Q: What is the target?

A: An HTH cro/C1-type domain-containing protein from Pseudomonas, or possibly one domain of it. The binder is a nanobody.

Q: Here is the target sequence: MKKKSTSKKHRPFNALREARNKLGLSQLELAIEFDVARTTIITAEKTSPRPWMTIACLGLGSLMFVDQGVKTLSGERFSSLRERLGLTPGSLGSKLGFAESTIMTWERTSPPAWAHPAMIGLTVLSLVG

And the starting nanobody, our first template: DVQLVESGGGLVQAGGSLGLSCAASGTNLSFILMGWYRQAPGKQREMVATSFAGGGTNYADSAKGRFTISRDNAKNTVYLQMNSLKPEDTAVYYCNYLVLDDDGLFYLYWGQGTQVTVSS

Here is the predicted structure of the unmutated complex.
Amino acid sequence: MKKKSTSKKHRPFNALREARNKLGLSQLELAIEFDVARTTIITAEKTSPRPWMTIACLGLGSLMFVDQGVKTLSGERFSSLRERLGLTPGSLGSKLGFAESTIMTWERTSPPAWAHPAMIGLTVLSLVG
Amino acid sequence: DVQLVESGGGLVQAGGSLGLSCAASGTNLSFILMGWYRQAPGKQREMVATSFAGGGTNYADSAKGRFTISRDNAKNTVYLQMNSLKPEDTAVYYCNYLVLDDDGLFYLYWGQGTQVTVSS
Repeated sequence: MKKKSTSKKHRPFNALREARNKLGLSQLELAIEFDVARTTIITAEKTSPRPWMTIACLGLGSLMFVDQGVKTLSGERFSSLRERLGLTPGSLGSKLGFAESTIMTWERTSPPAWAHPAMIGLTVLSLVG
Repeated sequence: DVQLVESGGGLVQAGGSLGLSCAASGTNLSFILMGWYRQAPGKQREMVATSFAGGGTNYADSAKGRFTISRDNAKNTVYLQMNSLKPEDTAVYYCNYLVLDDDGLFYLYWGQGTQVTVSS
């Protein structure tokens, strides 16, 4: 959909806002699903989304279509999913917008809640690509 | 554990039609994506068509207009109807499922493949 910038009522394109609108979720509802502050979503929609955000929206949409919720992944499960995708911690970090060391830390502990839909989203992208 | 059973491959004349099916065994499974891929000798495996939960579909340019993916969620089965077949469609065709279990964990399953041969 093309937009003209003619008044304060029109907003420029933002991939996270579009993905969130397709899900039918408010900024607060999306923040709850991702377990992040609402301001994280607001800021990303005012500037530009981080890579993980739009990827996680794709996975969240998949979960919603099959009536399942976001689950917290263990670090071990997170590592296993990365390996199934054929990714190193470094390359997964590049795709999600994080340093290799952050990915490795999550694998020893636990990743953020949004990592569950993000890993689903990455898997979907690898299959349609 | 999920097992995928492909059927419907075979030999067909150019211009002909062929229907493939792939059924998944198992219970309490949620299918996020079901898809068809193919691999010709000496080539990389390529996506042919995918079907998302909620009805969205995606086709490779080479398949668009000739192939139709469909799914029967009650039978955990995905189909590929292939029309106007060309010798270039000759390949082993694989089905693929992205599946969630009851705990929300997800798994990727591939079938063993079925040969499609299109003679000129």

What is the site like?

A: It is mostly helical. The target offers nonpolar side chains, including Phe65, Val66, Leu81, Ile120 and Leu127, alongside polar Gln68, Arg77 and Arg84. Numbering is sequential along each chain, not an antibody scheme. All structures and binding outcomes here are computed, not measured.

Q: True or false: relative to the template, the binder edits Gly54Ser and Asp103Glu would favor binding.

A: False; predicted binding is about the same, so the template stays. In CDR2, Ser54 gains contact with target Phe65, while Glu103 in CDR3 only grazes target Gln68 and Lys71. Binder Ser30 loses its hydrogen bond to Gln68, perhaps offsetting any gain.

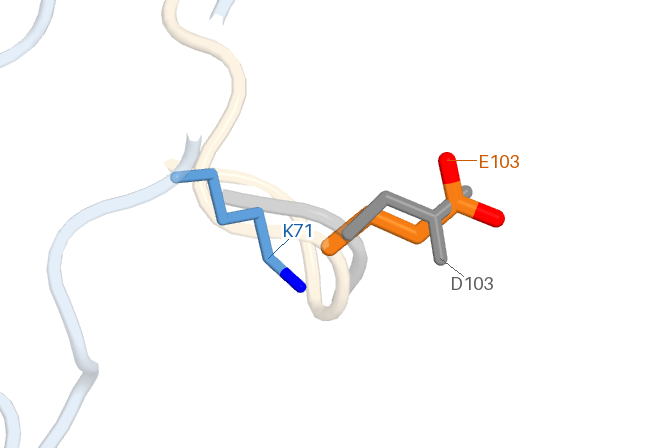
Asp103Glu is shown with the old side chain gray, the new one orange and target Lys71 blue. In every panel, a dashed line is a polar contact in that particular model; a bond that most other predictions lack is treated as absent in the text.

Q: Is binding lower or higher after Leu33Ile and Phe106Met?

A: Lower, by prediction. Ile33 in CDR1 keeps target Leu127 and adds Val124, while Met106 in CDR3 trades target His116 for Thr123. Binder Leu100 and Tyr107 also lose contacts, suggesting that CDR3 sits less snugly.

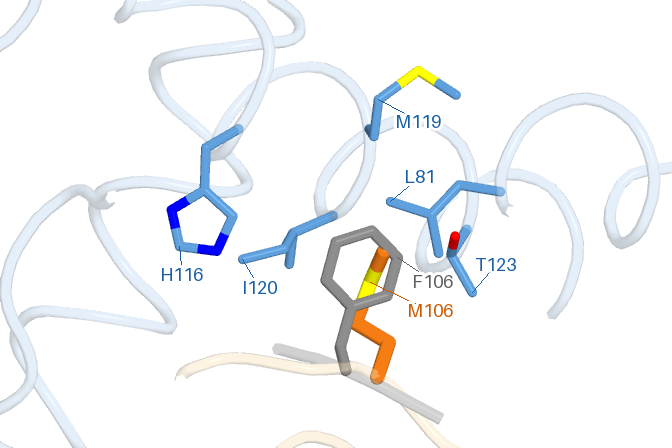
Phe106Met is shown with target Leu81, His116, Met119, Ile120 and Thr123.

Q: Would the Ser30Lys, Gly54Ser mutant be expected to bind less well than the template?

A: No; better binding is predicted, and it becomes the template. Lys30 in CDR1, like serine, touches target Val66 and hydrogen-bonds to Gln68. Ser54 adds target Phe65, but it did so earlier without a net gain, so neither edit earns sole credit.

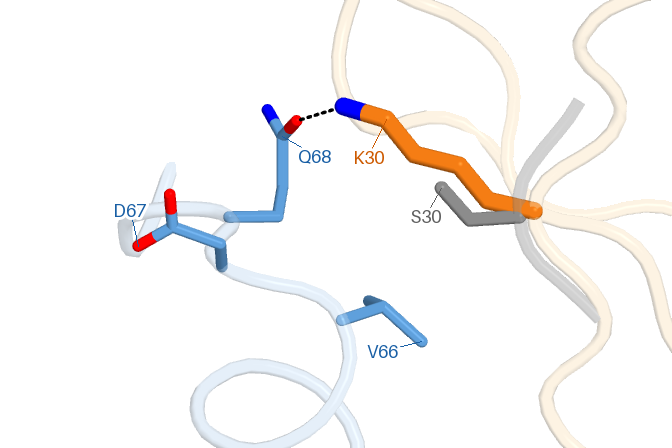
Ser30Lys appears beside target Val66, Asp67 and Gln68.

Q: What are Phe31Thr, Asp103Glu, Leu105Asp and Phe106Pro likely to do to binding?

A: They are predicted to enhance it, so all four carry forward. Glu103 and Asp105 both form salt bridges with target Arg77, which their predecessors only brushed or leaned against. Pro106 keeps target Leu81, Ile120 and a backbone hydrogen bond to Arg84, exchanging Met119 for Thr123. Binder position 31 stays peripheral. Pairing acids with a positive arginine plausibly helps, though no edit is isolated.

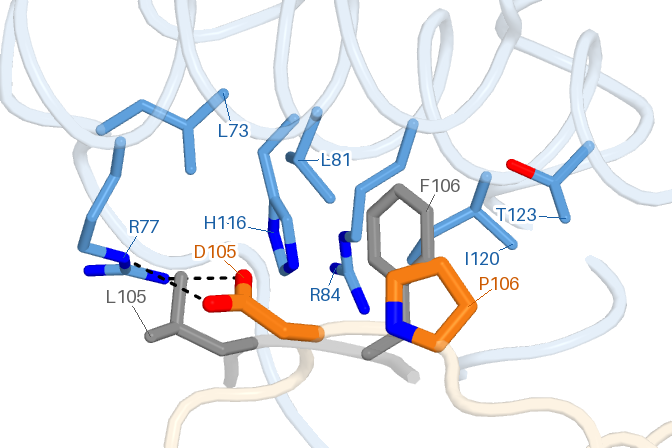
Phe106Pro and Leu105Asp appear with target residues including Arg77, Leu81, Arg84 and Ile120.

Q: Is the Thr50Ile, Tyr107Phe mutant worse at binding than the template?

A: No, it is predicted to be equivalent, and the template stays. Ile50 in CDR2 keeps target Val128 and adds Leu127. Phe107 in CDR3 rests against target Arg84 as tyrosine does, suggesting that the hydroxyl matters little.

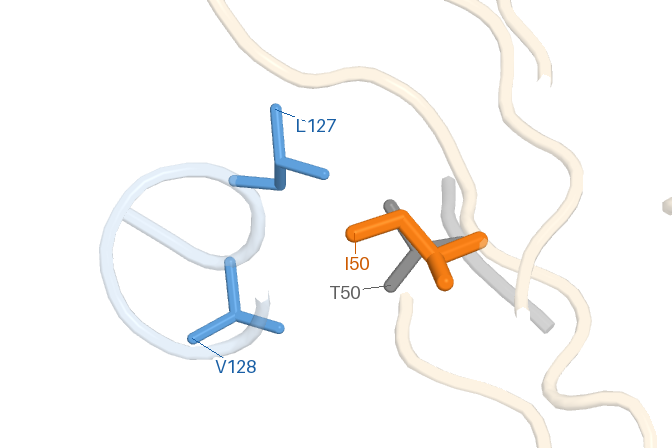
Thr50Ile is drawn with target Leu127 and Val128.

Q: True or false: Ile32Leu with Asn58Val would favor binding.

A: True, in the predictions, and this becomes the template. Leu32 in CDR1 touches target Ser62 and Val66, as isoleucine does, while Val58 in CDR2 gives up a hydrogen bond to the target's Val128 backbone. Among other shifts, binder Lys30 gains a hydrogen bond to the target's Asp67 backbone. Leucine's different branching may seat CDR1 better, but the edits are not separated.

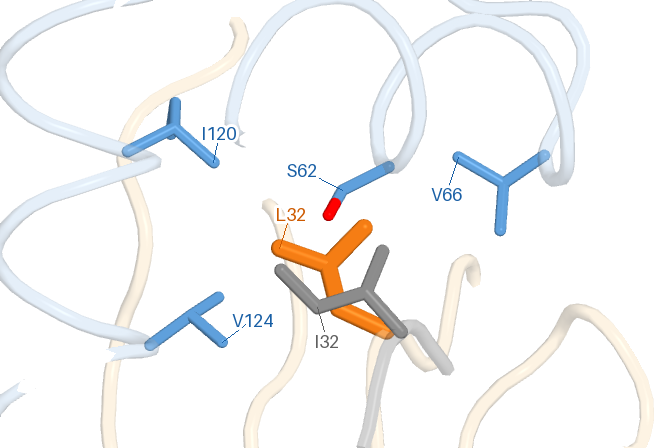
Ile32Leu is drawn with target Ser62, Val66, Ile120 and Val124.

Q: Is binding lower or higher after Lys30Arg and Asp105Gly?

A: It is predicted to be lower. Arg30 keeps the hydrogen bond to target Gln68 but loses Val66 and Asp67. Gly105 gives up the salt bridge to target Arg77 and contact with Leu81. Binder Asp101 now pairs with Arg77, apparently without making up the difference.

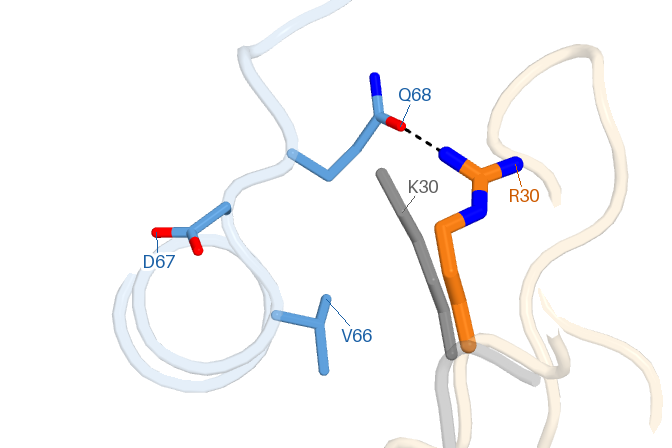
Lys30Arg is shown with target Val66, Asp67 and Gln68.

Q: Would weaker binding be expected from Leu29Phe, Ser54Asp, Leu98Phe and Pro106Phe together?

A: Yes, weaker binding is predicted. Binder position 29 stays off the interface, and Asp54 still meets target Phe65. In CDR3, Phe98 adds target Ile120 and Val124, and Phe106 swaps Thr123 for Met119. Binder Glu103 loses its backbone hydrogen bond to target Arg77, so the added bulk may displace the loop.

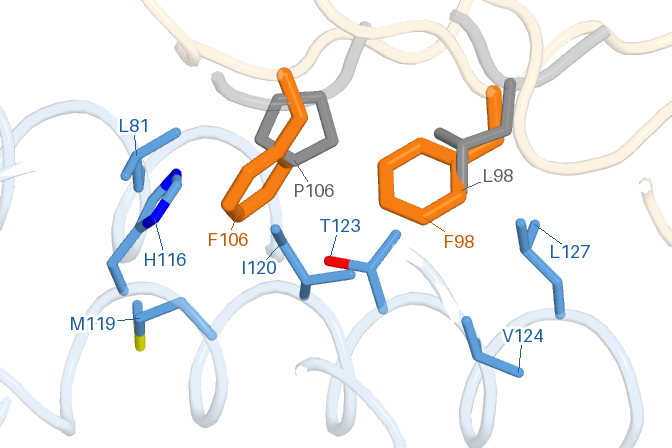
Pro106Phe and Leu98Phe appear with target residues including Leu81, Met119, Ile120 and Leu127.

Q: What are Leu32Val and Ser54Asp likely to do to binding?

A: They are expected to diminish it. The shorter Val32 no longer reaches target Val66, and binder Lys30 loses its hydrogen bonds to target Asp67 and Gln68. Asp54 puts a charge against the target's nonpolar Phe65, which may also be costly.

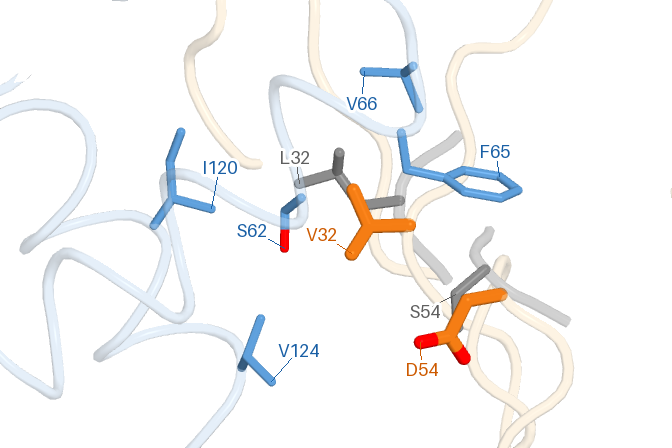
Leu32Val and Ser54Asp appear with target residues including Ser62, Phe65 and Val66.

Q: Is the Lys30Arg, Ser54Asp mutant worse at binding than the template?

A: Yes, it is modelled as worse. Arg30 retains target Val66 and Gln68 but again misses the Asp67 backbone, while Asp54 stays against target Phe65. Either arginine's broader tip or aspartate's charge could be responsible.

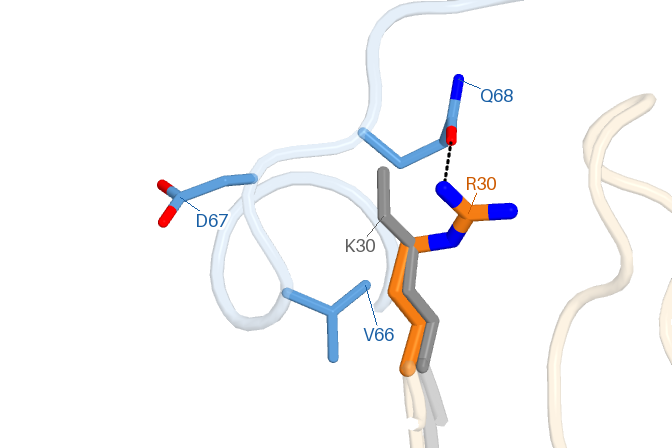
Lys30Arg appears beside target Val66, Asp67 and Gln68.

Q: True or false: Leu32Phe with Tyr107Phe would favor binding.

A: False; predicted binding is far weaker. Phe32 leaves target Val66 for Phe65 and Val124, binder Lys30 loses its hydrogen bonds, and binder Phe52 loses target Val128. Phe107 keeps target Arg84 and appeared in a neutral mutant, so suspicion falls on the ring at 32.

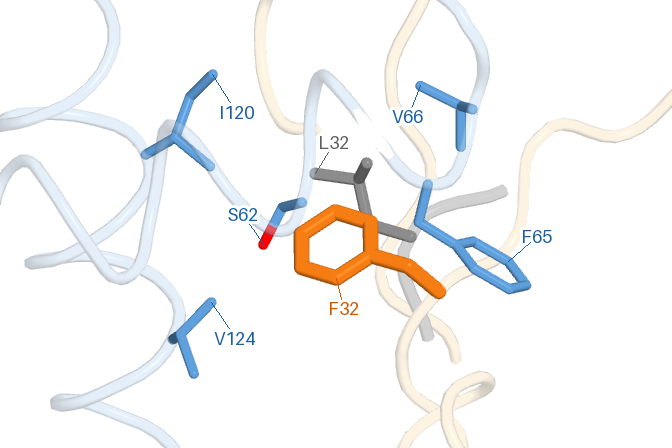
Leu32Phe is drawn with target Ser62, Phe65, Val66, Ile120 and Val124.

Q: Is binding lower or higher after Leu32Ser and Gly104Leu?

A: Much lower, as computed. Ser32 hydrogen-bonds to target Ser62 but abandons Val66, and binder Lys30's hydrogen bonds vanish. Leu104 in CDR3 keeps glycine's backbone hydrogen bond to target His116 and adds Leu63, Gln68 and Lys71. Extra contacts need not mean a better fit.

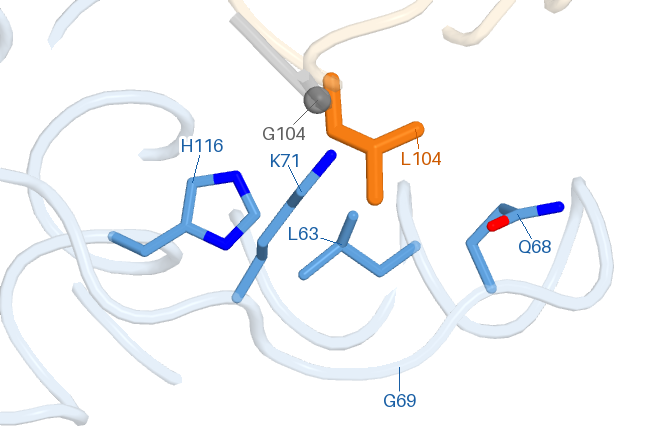
Gly104Leu is shown with target Leu63, Gln68, Gly69, Lys71 and His116.

Q: Would the Leu32Ser, Ala53Ser mutant be expected to bind less well?

A: Yes, far weaker binding is predicted. Ser32 again bonds to target Ser62 and loses Val66. Ser53 in CDR2 settles against target Phe65 as binder Ser54 lets go, and Lys30 loses its hydrogen bonds. A small polar group seems a poor substitute for leucine's nonpolar bulk.

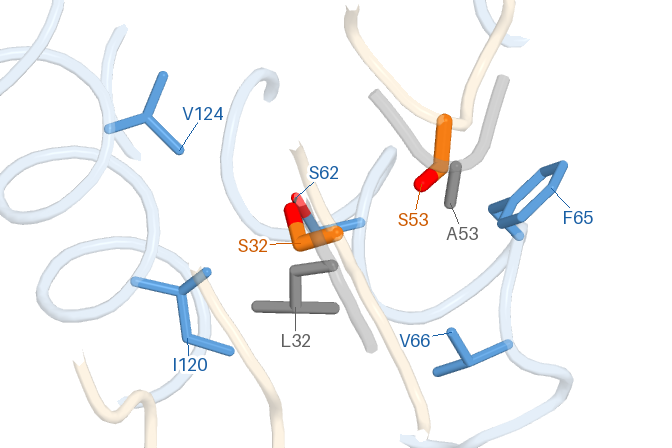
Leu32Ser and Ala53Ser appear with target residues including Ser62, Phe65 and Val66.

Q: What are Glu103Ile and Pro106Gly likely to do to binding?

A: They are predicted to diminish it greatly. Ile103 touches target Arg77 without the salt bridge or backbone hydrogen bond. Gly106 still bonds to target Arg84 but loses Leu81, Ile120 and Thr123. Replacing rigid proline with glycine may also loosen CDR3.

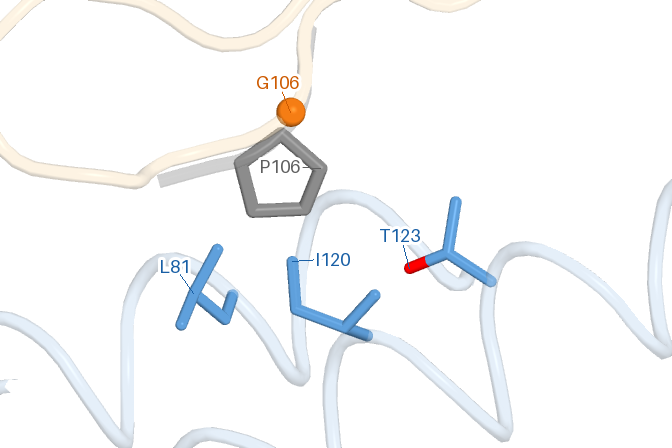
Pro106Gly is drawn with target Leu81, Ile120 and Thr123.

Q: Is the Leu32Trp, Gly104Thr mutant worse at binding than the template?

A: Yes, it is predicted to be worse. Trp32 trades target Val66 for Gly61 and Phe65, and binder Lys30 again loses its hydrogen bonds. Thr104 hydrogen-bonds to target His116 and adds Leu63 and Gln68. The contacts do not explain why this mutant suffers less than the one with the smaller Phe32.

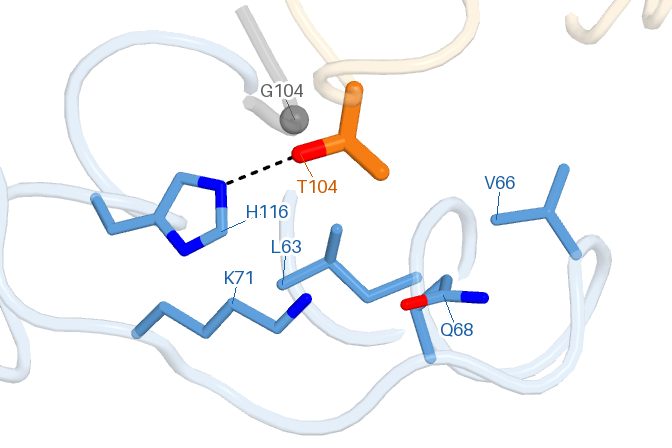
Gly104Thr is shown with target Leu63, Val66, Gln68, Lys71 and His116.

Q: True or false: Leu32His with Gly104Gln would favor binding.

A: False; it is predicted to disfavor binding strongly. The nanobody cannot be placed reliably, so there are no new contacts to interpret. Disturbing the template's fit at target Val66 and His116 is only a possible cause.

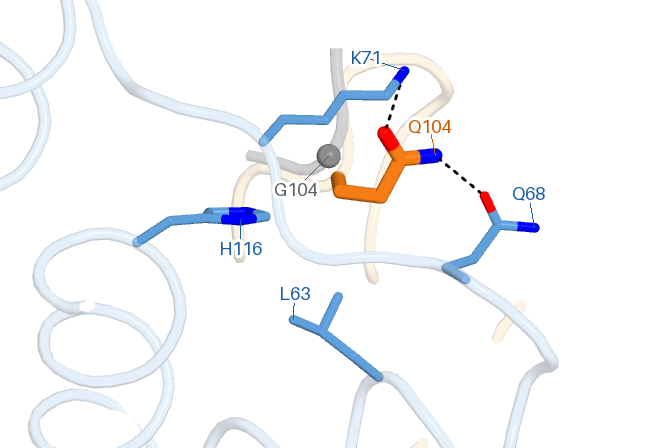
Gly104Gln is drawn with target Leu63, Gln68, Lys71 and His116.

Q: Which design is best overall?

A: The template carrying Ser30Lys, Phe31Thr, Ile32Leu, Gly54Ser, Asn58Val, Asp103Glu, Leu105Asp and Phe106Pro. It is predicted to bind far better than the start, with a confidently modelled interface.

Its sequence is: DVQLVESGGGLVQAGGSLGLSCAASGTNLKTLLMGWYRQAPGKQREMVATSFASGGTVYADSAKGRFTISRDNAKNTVYLQMNSLKPEDTAVYYCNYLVLDDEGDPYLYWGQGTQVTVSS

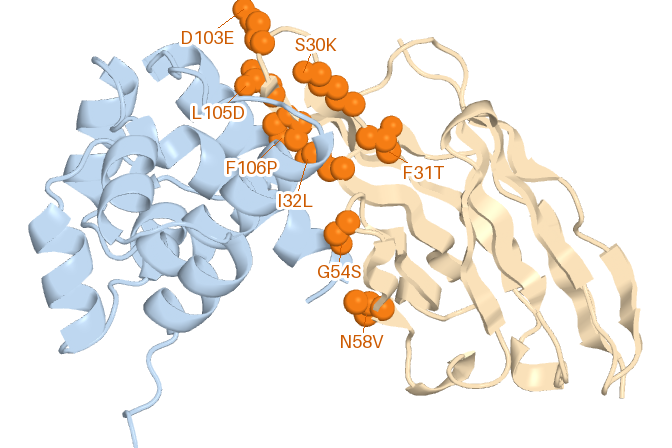
The final complex shows the target in pale blue, the binder in pale orange and the changed side chains as orange spheres.

Q: What does this target want from a binder?

A: In CDR3, the predictions favor acidic side chains at 103 and 105 facing target Arg77, and proline at 106 against target Leu81, Ile120 and Thr123. The backbones of Gly104 and Pro106 hydrogen-bond to target His116 and Arg84, respectively.

In CDR1, they favor leucine at 32 against target Ser62 and Val66, and lysine at 30 reaching target Asp67 and Gln68. In CDR2, small, neutral Ser54 meets target Phe65. Binder Leu33, Phe52, Leu98 and Leu108 supply nonpolar cover around target Leu127 and Val128.

They disfavor mutants with smaller, polar or aromatic residues at 32, arginine at 30, aspartate at 54, larger residues at 104, or loss of the acids or proline at 103, 105 and 106. Since those edits always come in combinations, each individual preference remains an inference.